# Fitting a helical minibinder to 5'-nucleotidase

How do you grip a surface where greasy side chains sit right beside charged ones? This site on 5'-nucleotidase mixes leucine and methionine with arginine, lysine and glutamate, and covering a charge costs energy unless something replaces the water it loses. Every structure and change in binding here is computed rather than measured.

Here is the target: MLQKDQTVFVLVDVQGKLAEIVHDSEHVLDNLTKLIQGLRVLDVPIIWLEQYPEGLGPTADKISAELQGLKPIPKMTFSACGNLDFMRALNATGRKQVLIAGIETHVCVYQTARRLHELEYDVNLVQDATSSRTESNRDIGIQTMQQAGIKGTSVEMALYELMEKAGTDTFKQVLKIIK

And our starting binder, 75 residues long: SEHRRQALRDFLDYLRRLIASFREMLREHAEKFRAAGGKSGAVIAELRRKLISDIEMYIRLYRSQRRQFLERIAQ

Each candidate is made from the best design so far, the incumbent, and compared with it.

## The contact face of the second helix

We begin with Q68H. The binder's Gln68, late in its second helix, lies against the target's Arg115 and hydrogen-bonds to it. Following this edit, the predicted complex is far less stable. No reliable docked arrangement emerges; perhaps the rigid ring cannot stand in for glutamine in these surroundings.

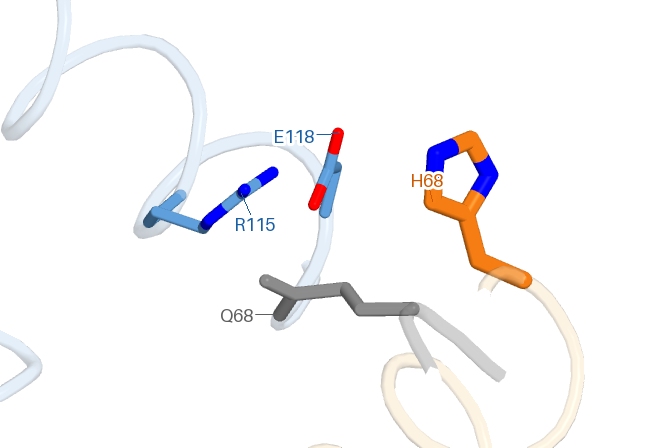
Q68H overlaid on the earlier pose, with the old side chain gray, the new one orange, and the target's Arg115 and Glu118 blue. Here and below, any dashes link polar atoms that lie close in one sampled model; some don't hold up in repeat predictions, and the text doesn't count them.

M57N changes a mid-helix methionine that nestles among the target's Met87, Arg88 and Asn91. Its computed consequence for complex formation: a large loss. The binder finds no clear seat, plausibly because short, polar asparagine cannot cover the same surface.

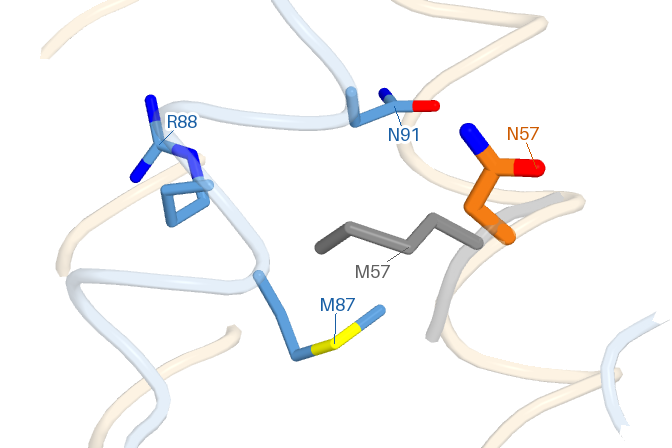
M57N overlaid on the earlier pose, by the target's Met87, Arg88 and Asn91.

D54E lengthens the binder's Asp54, which forms a salt bridge with the target's Arg88 and a hydrogen bond with its Asn91. Once it is introduced, the modelled interaction strengthens, and this candidate becomes the incumbent. Glu54 keeps the bridge and gives up the hydrogen bond. The extra methylene may let it meet the arginine more comfortably.

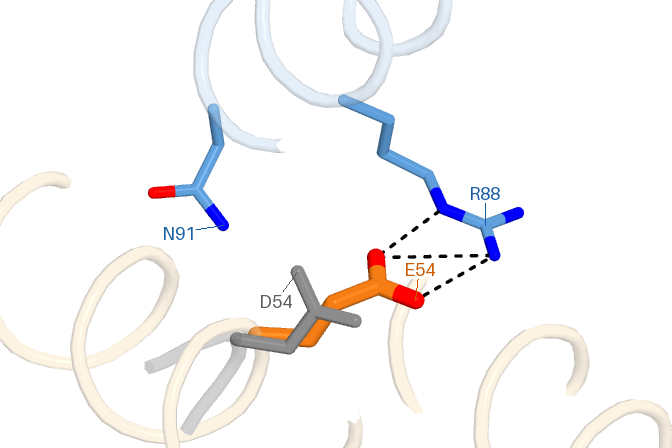
D54E with the target's Arg88 and Asn91.

## Across both helices

R17Y/R60L/L61M alters the binder's Arg17, which grazes the target's Leu84 from the first helix; Arg60, which hydrogen-bonds to target Asn91 near the like-charged Lys96; and Leu61, which rests on target Met87 and Leu119. With these edits, predicted affinity falls steeply. There is no dependable pose to inspect, and we cannot divide the blame.

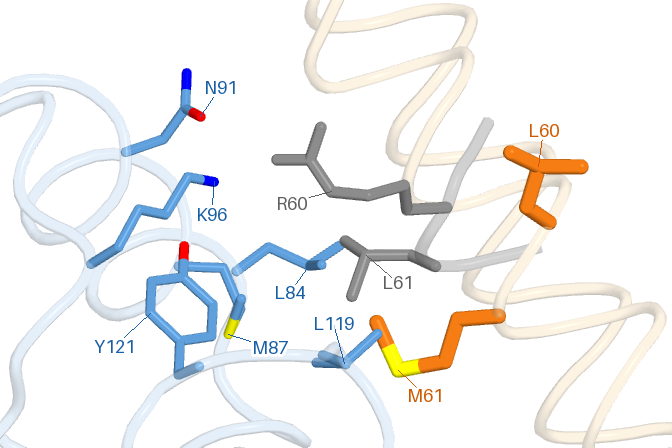
L61M and R60L overlaid on the earlier pose, near the target's Met87, Asn91, Lys96 and Leu119.

E28R reverses the charge of Glu28, a first-helix residue paired with the target's Arg88. This variant is expected to bind far less tightly than the incumbent. Its placement is uncertain, but trading a salt bridge for two facing positive charges is a likely cause.

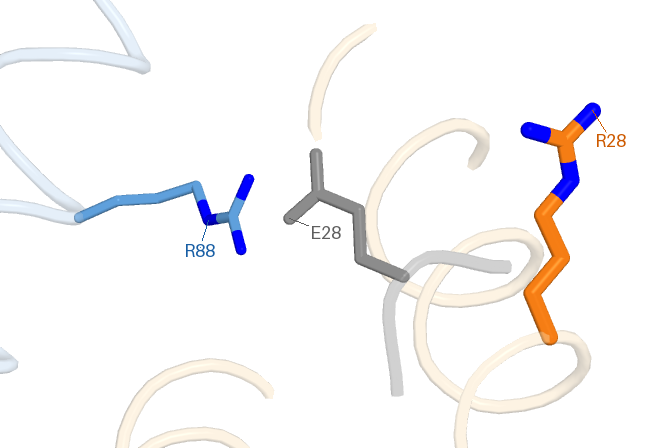
E28R overlaid on the earlier pose, beside the target's Arg88.

Q68H comes up again, now alongside Glu54, with the binder's Gln68 still bonded to and leaning on the target's Arg115. Following the edit, the computed complex is much less stable, again without a settled geometry. Glu54 evidently does not compensate.

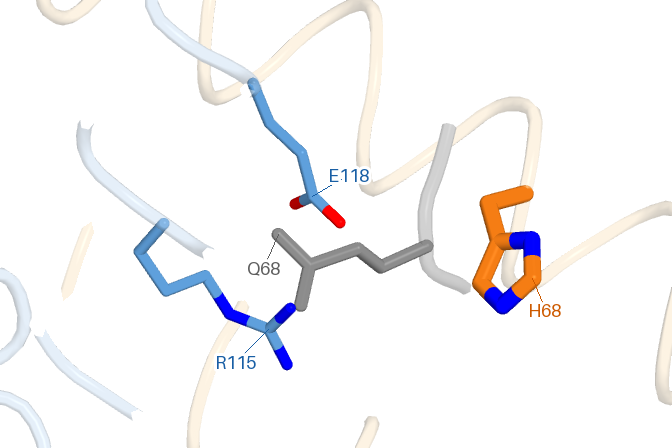
Q68H overlaid on the earlier pose, near the target's Arg115 and Glu118.

M25A/S64V/Q68H replaces that same glutamine, along with the binder's Met25, which lies on target Arg88, and Ser64, which brushes target Glu118 and Leu119. The predicted consequence for binding: a gain, and all three edits carry forward.

His68 sits against Arg115 and hydrogen-bonds to both it and Glu118, while Val64 covers Leu119. Ala25 scarcely reaches Arg88, and the binder's Glu54 now lies along that arginine. Valine may steady the histidine one turn away, or alanine may let the helices settle differently. Neither is tested alone, but the histidine's effect appears to depend on its company.

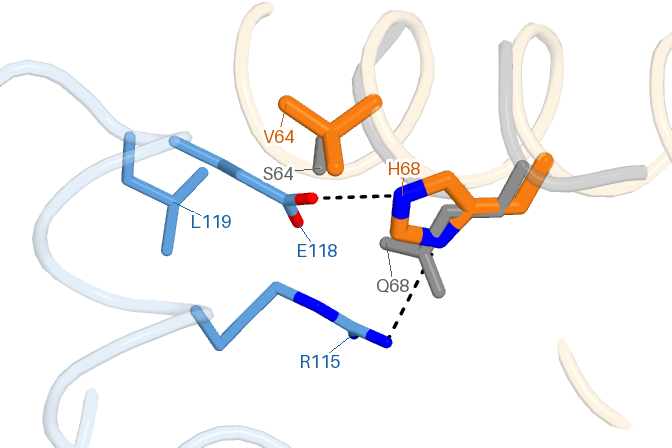
Q68H and S64V with the target's Arg115, Glu118 and Leu119.

## Away from the contact face

R63L changes a second-helix arginine that has no lasting contact with the target. Once it is introduced, the predicted interaction persists essentially unaltered, and we keep the incumbent. Leucine finds no partner either, which probably explains why.

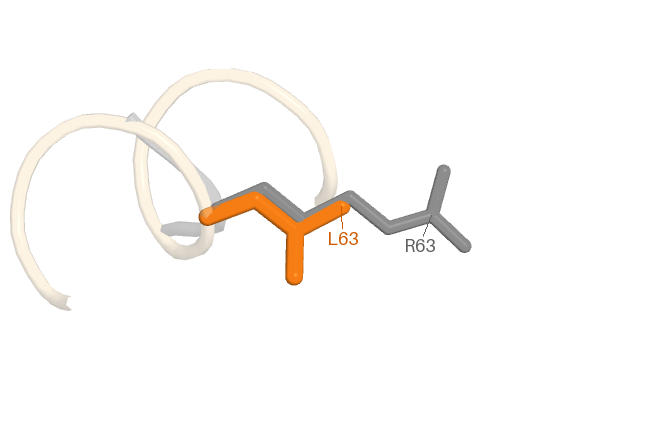
R63L, with no target residue near enough to draw.

L12Q/R23Q/G37A changes two first-helix residues and a loop glycine, none in steady touch with the target. With these edits, affinity is expected to stay about where it is. The replacements also remain out of contact, and they are not kept.

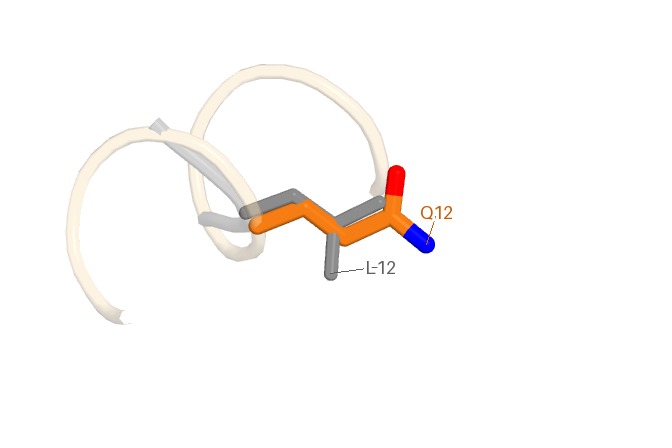
L12Q, with no target residue within drawing range.

## Around the target's Arg88 and Asn91

In the incumbent, Arg17 hydrogen-bonds to the backbone of target Gly82, Ser53 hydrogen-bonds to target Asn91, and Glu54 holds target Arg88. R17Q/S53H/E54D changes all three. This variant is predicted to bind much more weakly.

His53 engages Asn91 extensively, and Asp54 bonds to it too. But Asp54 lets go of Arg88, and Gln17 loses Gly82, merely skimming target Leu84. Extra bonds to Asn91 apparently cannot repay the combined losses.

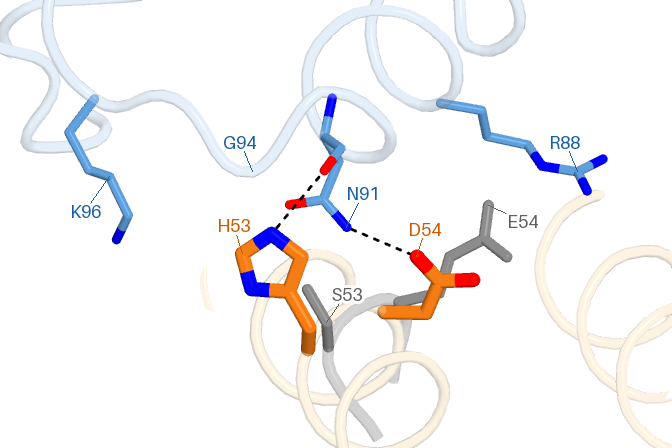
S53H and E54D with the target's Arg88, Asn91, Gly94 and Lys96.

## Along the second helix

L61V shortens the binder leucine resting on the target's Met87 and Leu119. Following this edit, the modelled complex is about equally stable, so Leu61 stays. Valine reaches both partners, suggesting some latitude in the size of this nonpolar side chain.

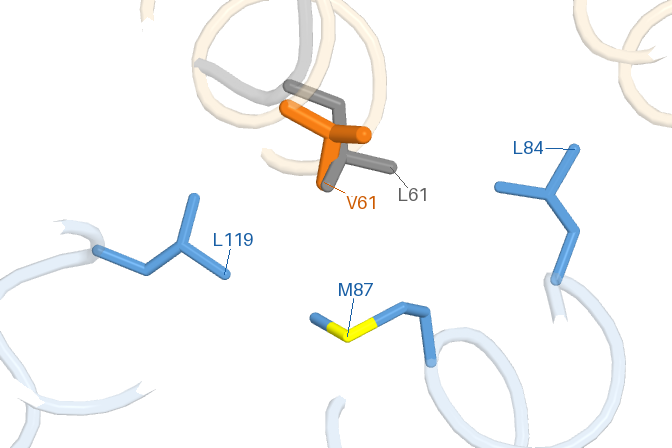
L61V with the target's Leu84, Met87 and Leu119.

Q65E puts an acid where the binder's Gln65 just brushes the target's Arg115. Its computed consequence: no real difference, and the incumbent stands. You might expect a salt bridge, but Glu65 makes no steady contact. The binder's Arg60 settles onto target Leu119, without evident benefit.

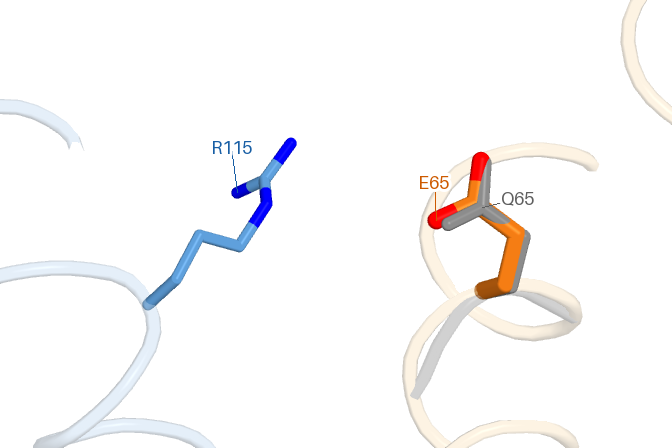
Q65E beside the target's Arg115.

E54D, on its own, shortens the binder glutamate that lies along the target's Arg88 and pairs with its charge. Once it is introduced, the predicted interaction weakens. Asp54 turns to target Asn91, and the binder's Ser53 adds a backbone hydrogen bond there, but position 54 loses Arg88. In both backgrounds where we can compare them directly, glutamate beats aspartate, probably through reach.

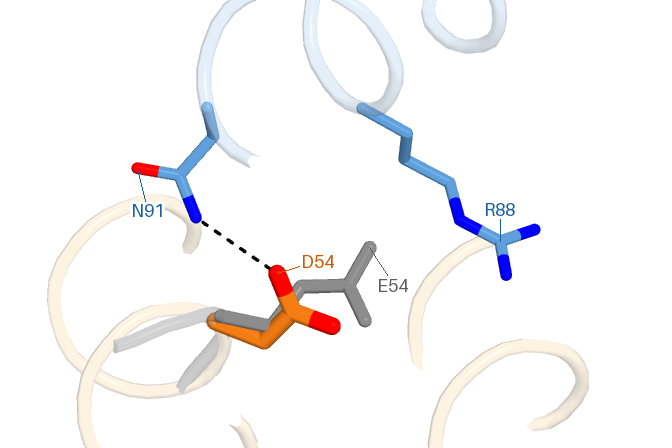
E54D with the target's Arg88 and Asn91.

## The nonpolar surface from Leu84 to Leu119

S21M/M57S/L61Y replaces the binder's Ser21, which sits on target Leu84, together with Met57 and Leu61, which between them cover target Met87, Arg88, Asn91 and Leu119. With these edits, expected affinity drops sharply, and no trustworthy pose remains. Losing methionine echoes M57N, though the two bulkier residues could also crowd the interface.

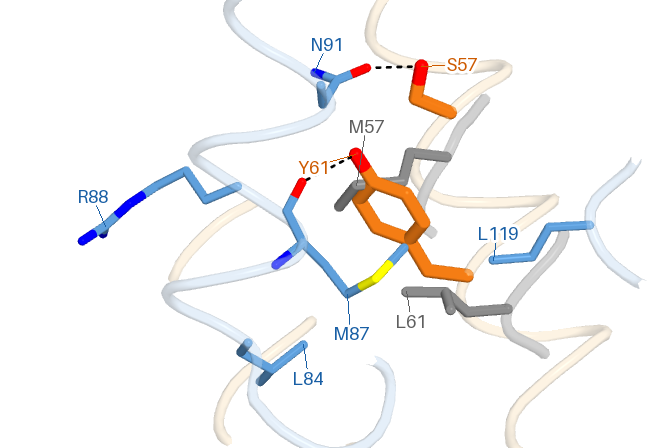
L61Y and M57S with the target's Leu84, Met87, Arg88, Asn91 and Leu119.

S21I/A25Q/V64N changes that same serine, the binder's Ala25 at the fringe of target Arg88, and its Val64 on target Leu119. This variant is predicted to bind far less tightly than the incumbent. Its docking is unresolved, so crowding at 21 or 25 and lost nonpolar contact at 64 remain guesses.

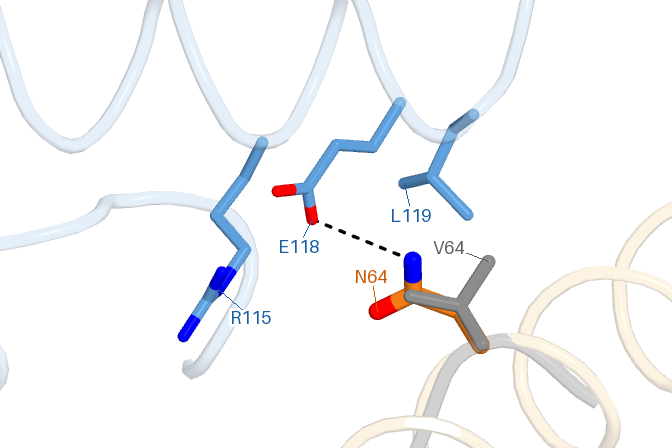
V64N with the target's Arg115, Glu118 and Leu119.

## The whole interface

The best design carries M25A/D54E/S64V/Q68H. It is predicted to bind far better than the start, with a well-defined interface.

Its sequence: SEHRRQALRDFLDYLRRLIASFREALREHAEKFRAAGGKSGAVIAELRRKLISEIEMYIRLYRVQRRHFLERIAQ

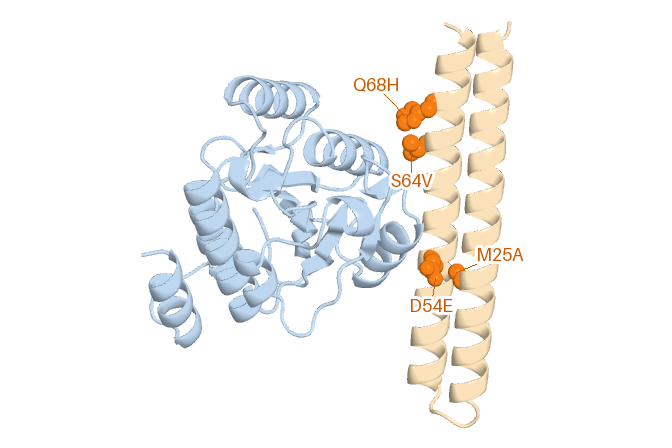
The final complex, with the target pale blue, the binder pale orange, and side chains that differ from the start as orange spheres.

So what does this target want? The predictions favor meeting its Arg88 with acids from both binder helices, Glu28 and the long-reaching Glu54. They favor nonpolar cover over its Met87 and Leu119: methionine at binder position 57, leucine or valine at 61, and valine at 64. Histidine at 68 suits the target's Arg115 and Glu118, but is favored here only alongside Ala25 and Val64. Around the edges, the binder's Leu18 and Ser21 rest on target Leu84, while Arg17 and Ser53 supply hydrogen bonds.

The predictions argue against a positive charge at 28, a short polar residue at 57, and giving up the target's Arg88 for more bonds to its Asn91. From the edits tried away from the contact face, they promise little either way.